# Designing a minibinder for a DUF6980 protein

The target is a DUF6980 domain-containing protein from Eubacteriales.

Target sequence: MMTFCCEDMKNNINTNCCEHNEKFQCSDSLIYYDLIFDEYGLIVHDGGNSYILIKFCPWCGAELPESKRDKWFEELEQLGYDSPYDKEIPQKYKSDKWYR

Starting binder: PKNELISLLNQLAKITLENGKPGLSKRIKRIIEKVKNAKDSDIEKLAKLANAVIVKMEWYMRPSKILEEKAQPVYLKVVEFYQKLLNQ

This is the structural model for those sequences.
Amino acid sequence: MMTFCCEDMKNNINTNCCEHNEKFQCSDSLIYYDLIFDEYGLIVHDGGNSYILIKFCPWCGAELPESKRDKWFEELEQLGYDSPYDKEIPQKYKSDKWYR
Amino acid sequence: PKNELISLLNQLAKITLENGKPGLSKRIKRIIEKVKNAKDSDIEKLAKLANAVIVKMEWYMRPSKILEEKAQPVYLKVVEFYQKLLNQ
Repeated sequence: MMTFCCEDMKNNINTNCCEHNEKFQCSDSLIYYDLIFDEYGLIVHDGGNSYILIKFCPWCGAELPESKRDKWFEELEQLGYDSPYDKEIPQKYKSDKWYR
Repeated sequence: PKNELISLLNQLAKITLENGKPGLSKRIKRIIEKVKNAKDSDIEKLAKLANAVIVKMEWYMRPSKILEEKAQPVYLKVVEFYQKLLNQ
């Protein structure tokens, strides 16, 4: 089960005011959490899917985890994948199972 | 065509290192070595290696607006190079 540092963080991450479940198009959605990389980002509402990584919760000030993005790519490369699209990667790398 | 790819990827390796992504820079350098070891005539392999860097850059630029701004000109040249290889 996902636990968040505070109620404000939990509520914002779970906010979805768009019928098509497109968080980056929902103006009330401020924080993106990427489960695969265990990273938090401040959404840049520029019509795309960009975000800015953050180190601390903007509400409670708790320190957030360092992104696991580098380790994810390094592990896939060690398994022989130069790209996540090269061939079907192991299922655990499509969720938090590769690091939990 | 191989030397052009190596030149572009070296530029990306430098930009990524200078903009806080030393792990990505190191992985790009490993791909550069694979390009150096490939035959210049092996278009399929050169395209696959170029695309591997393209995908890495796309995934890293999404959470880093600064990296996107610094790398975009060179990244687009790699995409153009890749598309030229596919059209041969």

All structures and effects on binding described here are computed, not measured.

## The acidic rim and the binder's loop

Problem 1. The starting binder is the first template, the design to beat. Its A52 rests against target D82, and its loop residue P63 against target Y51, L53 and R69. What do A52N and P63E do together?

Solution. The modelled interaction gets weaker. N52 still meets D82, while E63 keeps Y51 and L53 and forms a salt bridge with R69. The loop may miss proline's rigidity, but this round cannot separate the mutations.

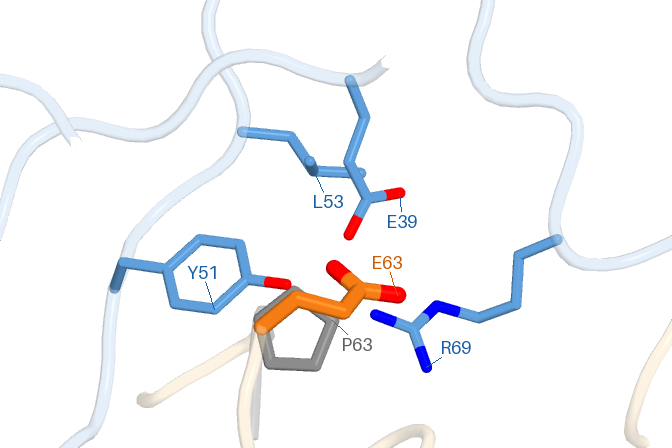
P63E beside target Y51, L53 and R69, with the old side chain gray, the new one orange and target residues blue. Throughout, dashed lines are the polar contacts of just the one model drawn; the text follows the consensus of the predictions, so the two can differ.

Problem 2. Binder R30 forms salt bridges with target E74 and E77, as binder K48 does with target D86. What follows from R30E with K48G?

Solution. The pair weakens the modelled interaction. G48 makes no lasting contact, E30 sits near the like-charged E77, and binder R27 trades its target partners D70, F73 and E74 for E77. Repulsion and lost charge pairs probably both contribute.

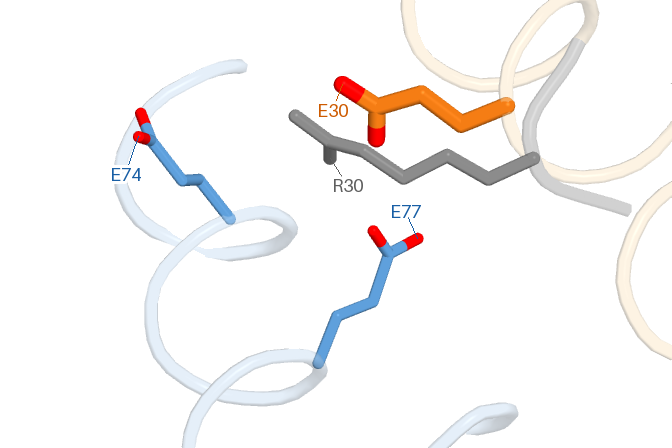
R30E with target E74 and E77.

Problem 3. K34, on the binder's second helix, pairs with target D82. How does K34N fare?

Solution. The modelled interaction is weaker. Short, neutral asparagine finds no steady partner, which suggests that the salt bridge matters.

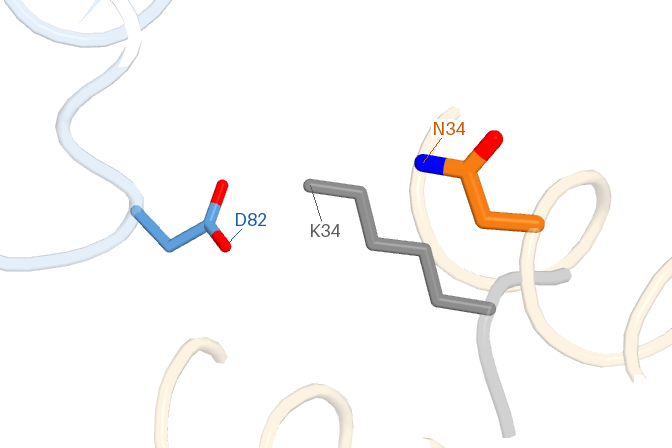
K34N with target D82.

Problem 4. Binder R30 pairs with target E74 and E77, and binder P63 lies against target Y51, L53 and R69. What happens with R30K and P63F?

Solution. The result is a weaker modelled interaction. K30 holds neither salt bridge despite its charge. F63 meets target N49 and Y51, while neighbouring binder R62 loses target F24 and Y32. Lysine's shorter reach, the ring's bulk or both may be responsible.

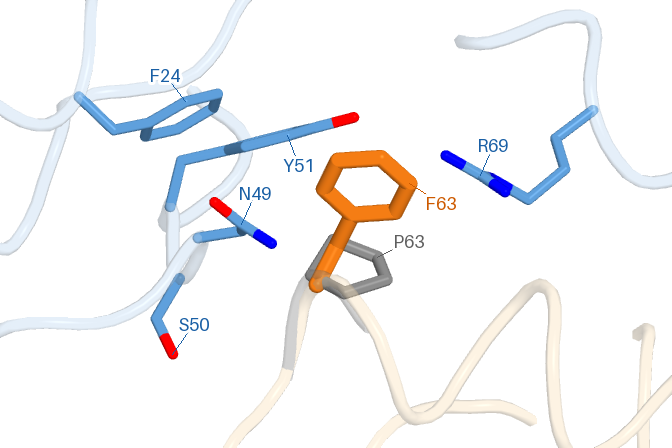
P63F near target F24, N49, Y51 and R69, with the old binder laid onto the new pose.

Problem 5. On the second helix, binder R27 lies against target F73 and pairs with D70 and E74. What does R27Y do?

Solution. The modelled interaction gets much weaker. The binder cannot be placed reliably, so no contacts explain why. A rigid ring may fit poorly where a flexible chain lay.

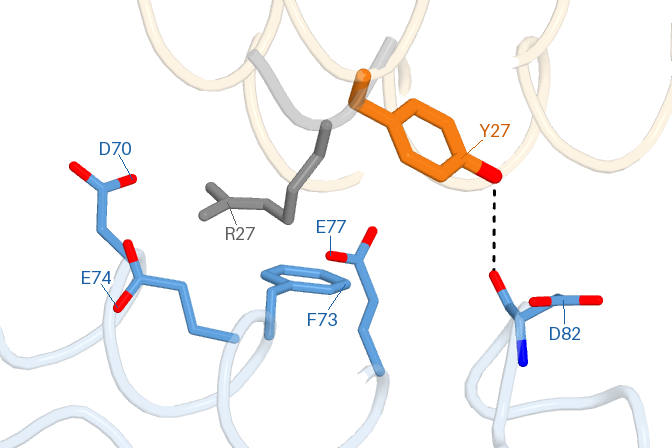
R27Y with target D70, F73, E74 and E77.

Problem 6. K34I puts a branched hydrophobic residue where the binder's lysine pairs with target D82. What is the effect?

Solution. It weakens the modelled interaction. I34 has no stable contact with the target, and the missing charge pair is the likely cost.

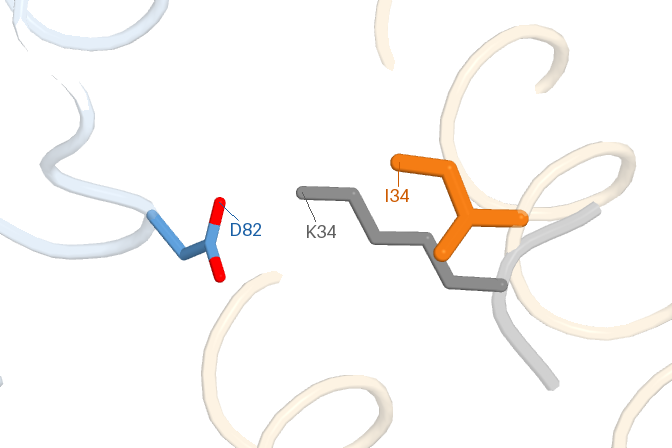
K34I with target D82.

Problem 7. What if K34F replaces that same partner of target D82 with an aromatic ring?

Solution. The modelled interaction becomes far weaker, and no dependable binding arrangement emerges. Phenylalanine cannot form the salt bridge, but why it costs more than asparagine or isoleucine is unclear.

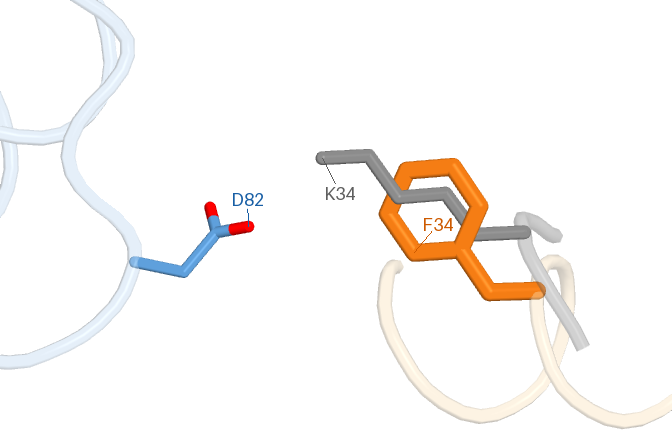
K34F with target D82.

Problem 8. Binder K34 pairs with target D82, while binder E69, on the fourth helix, has no steady target partner. How do K34R and E69I fare?

Solution. The modelled interaction gets stronger, and both mutations enter the template. R34 keeps the salt bridge, I69 stays out of contact, and binder V55 gains target S83. Arginine's broad charged group may hold D82 better, though an indirect effect of I69 remains possible.

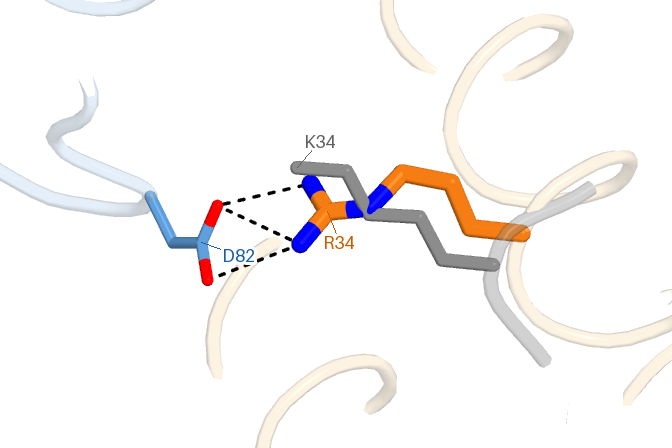
K34R with target D82.

## The third helix and the residues beyond it

Problem 9. K65, on the binder's fourth helix, forms a salt bridge with target D46. What comes of K65V?

Solution. Against the new template, the modelled interaction is weaker. V65 only grazes target V44, S50, Y51 and I52, apparently too little to replace the charge pair.

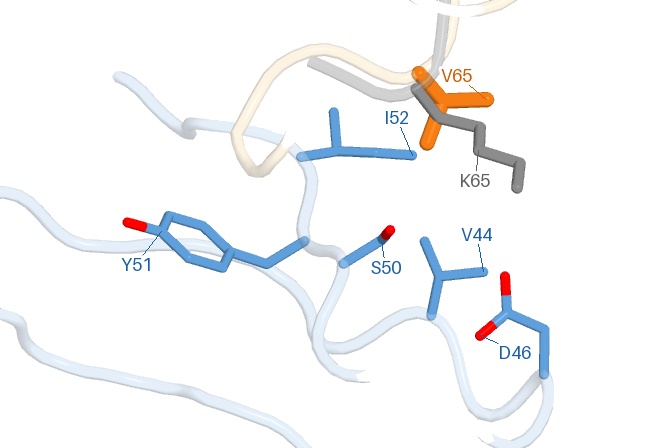
K65V with target V44, D46, S50, Y51 and I52.

Problem 10. A52, on the binder's third helix, touches target D82. How does A52I compare?

Solution. This mutation strengthens the modelled interaction and joins the template. Binder I52 still touches D82, while binder V55 loses target S83. The larger side chain may fill space better, but the contacts alone do not explain the gain.

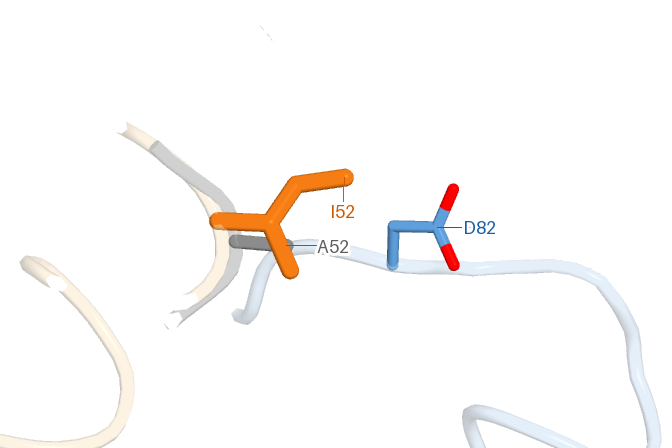
A52I with target D82.

Problem 11. Binder R62 nestles among target F24, Y32, N49 and Y51, hydrogen bonding to the backbone of the last two. Binder P63 meets target Y51, L53 and R69. What do R62G and P63K do?

Solution. A much weaker modelled interaction results, with the binder's placement uncertain. Glycine removes a well-connected side chain, and both mutations probably loosen the backbone where the helix ends.

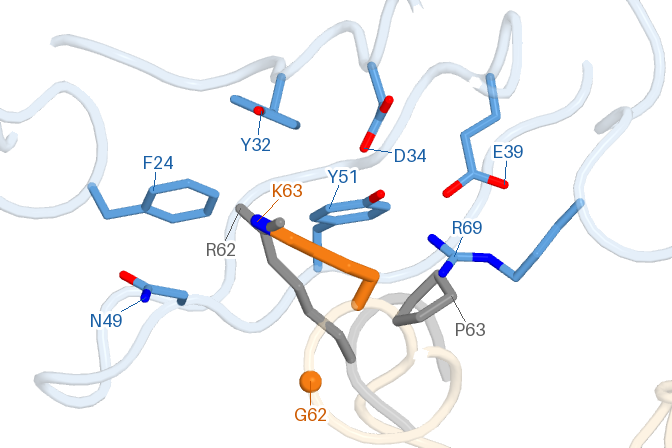
R62G and P63K with target F24, Y32, N49, Y51 and R69.

Problem 12. R62H alone changes the binder residue lying against target F24, Y32, N49 and Y51. What happens?

Solution. The modelled interaction weakens sharply. H62 touches only N49, and the hydrogen bonds to the target backbone are gone. Histidine seems too short to reach the aromatic cluster, which suits arginine's flat, positive tip.

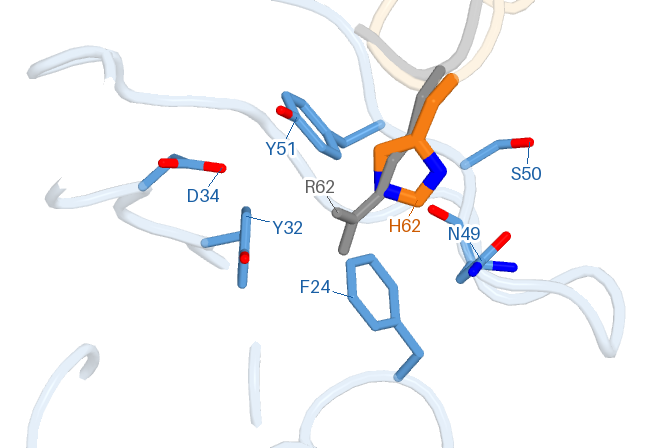
R62H with target F24, Y32, N49 and Y51.

Problem 13. Binder W59 sits among target F37, W72, F73, P84 and Y85, hydrogen bonding to Y85. Binder Y60 touches target R69 and F73 and hydrogen bonds to D70. How do W59I and Y60W fare?

Solution. Together they make the modelled interaction far weaker. I59 retains F73, P84 and a backbone hydrogen bond to R69, but loses F37, W72 and Y85. W60 touches R69, D70 and F73 without tyrosine's hydrogen bond. An underfilled aromatic pocket is a plausible cause, although neither mutation is tested alone.

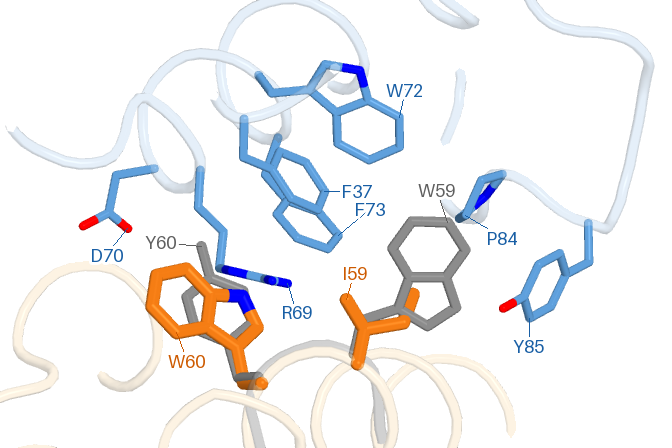
W59I and Y60W with target F37, D70, W72, F73, P84 and Y85.

Problem 14. Binder P63 rests on target Y51, L53 and R69. What does P63H do by itself?

Solution. The modelled interaction is much weaker, with H63 keeping only Y51. Proline's compact, rigid ring probably shapes the loop to this surface, consistent with the earlier rounds that replace it.

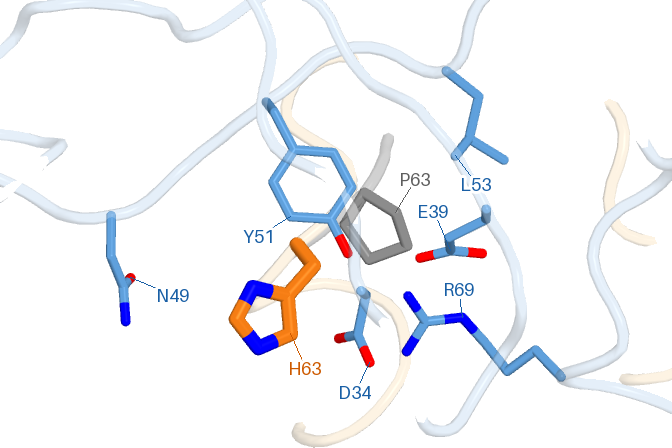
P63H with target Y51, L53 and R69.

## The second helix and the target's helical face

Problem 15. Binder R27 lies along target D70, F73, E74 and E77, with salt bridges to D70 and E74. Binder R34 pairs with target D82. What follows from R27H and R34A?

Solution. The modelled interaction gets far weaker. H27 reaches only E77, A34 has no steady partner, and binder K56 loses its hydrogen bond to the D82 backbone. A ring at 27 and a neutral residue at 34 may each contribute, as earlier single mutations suggest.

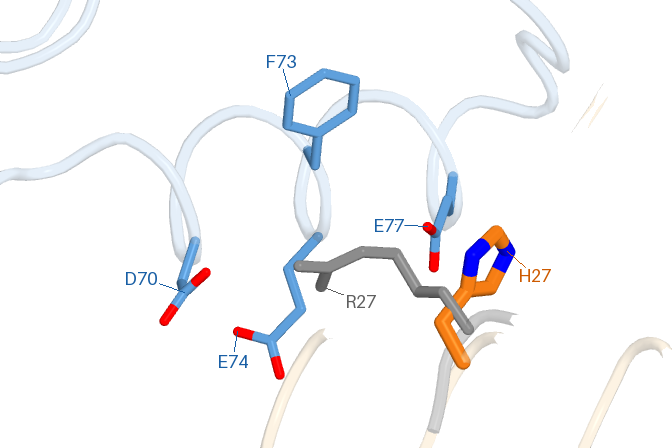
R27H with target D70, F73, E74 and E77.

Problem 16. Binder G23 just brushes target D70, one helical turn from binder R27 and its salt bridges to D70 and E74. What about G23A with R27M?

Solution. The modelled interaction grows stronger, and the template takes both mutations. A23 settles against D70, and M27 against target F73 and E74, so the salt bridges at 27 are dispensable here. Methionine may preserve arginine's flexible packing while alanine adds contact and steadies the helix, but their shares are unknown.

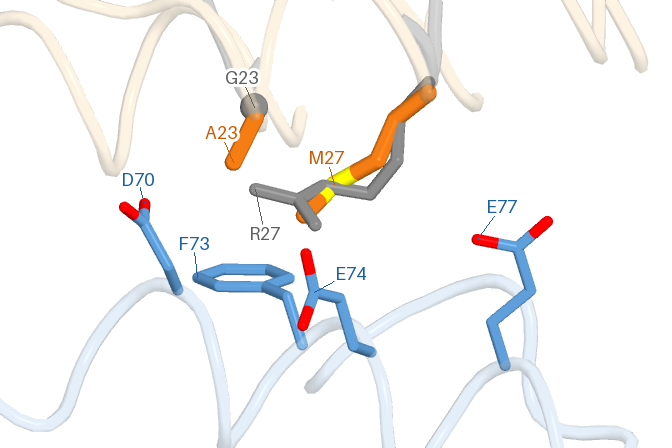
G23A and R27M with target D70, F73, E74 and E77.

Problem 17. In this template, binder R30 pairs with target E77. How does R30F fare?

Solution. It makes the modelled interaction weaker. F30 only skims E77, binder M27 loses target E74, and binder K56 loses target F73. The salt bridge may help seat these neighbours.

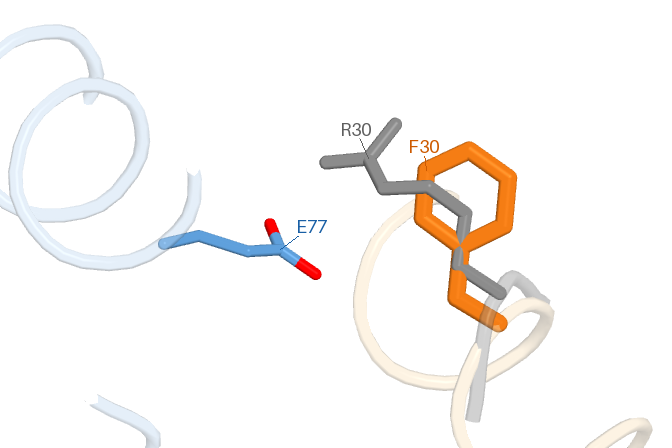
R30F with target E77.

Problem 18. What if R30I puts isoleucine in place of that binder arginine facing target E77?

Solution. The modelled interaction again weakens. I30 makes no lasting contact, and binder M27 loses target E74. Since lysine also lacked the bridge in round 4, position 30 likely needs reach as well as charge.

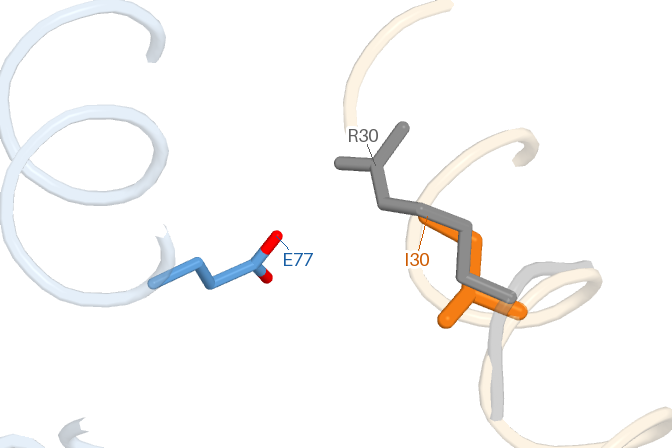
R30I with target E77.

## The whole interface

The best design is the template from round 16, carrying G23A, R27M, K34R, A52I and E69I. Its modelled interaction is far stronger than the starting binder's, and its interface is predicted with confidence.

Final binder: PKNELISLLNQLAKITLENGKPALSKMIKRIIERVKNAKDSDIEKLAKLANIVIVKMEWYMRPSKILEIKAQPVYLKVVEFYQKLLNQ

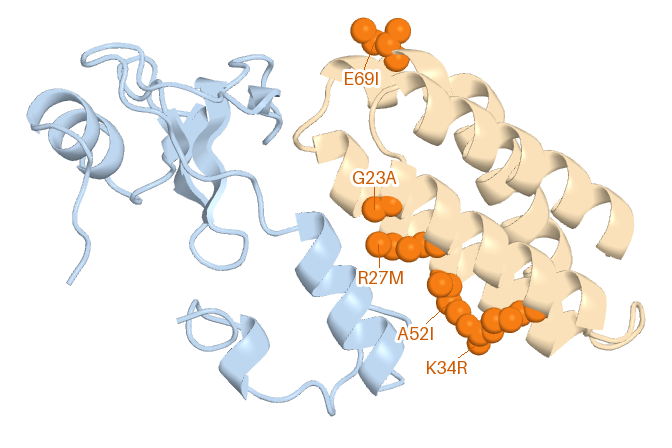
The final complex, with the target pale blue, the binder pale orange and side chains that differ from the start as orange spheres.

The predictions favor a binder built around W59 in the target's aromatic pocket, Y60 hydrogen bonded to target D70, R62 against target F24, Y32 and Y51, and P63 in the loop. Single mutations support R62 and P63, whereas W59 and Y60 are tested only together. Binder V55 and K56 add contacts but are never varied.

Around this core, they favor long, positive side chains facing acids: binder R30 with target E77, R34 with D82, and K65 with D46. Nonpolar packing suits other binder sites, with isoleucine at 52 and the combination of alanine at 23 and methionine at 27. They argue against rings at 27, neutral residues at 30, 34 or 65, smaller side chains at 62 and probably 59, and replacing the proline at 63.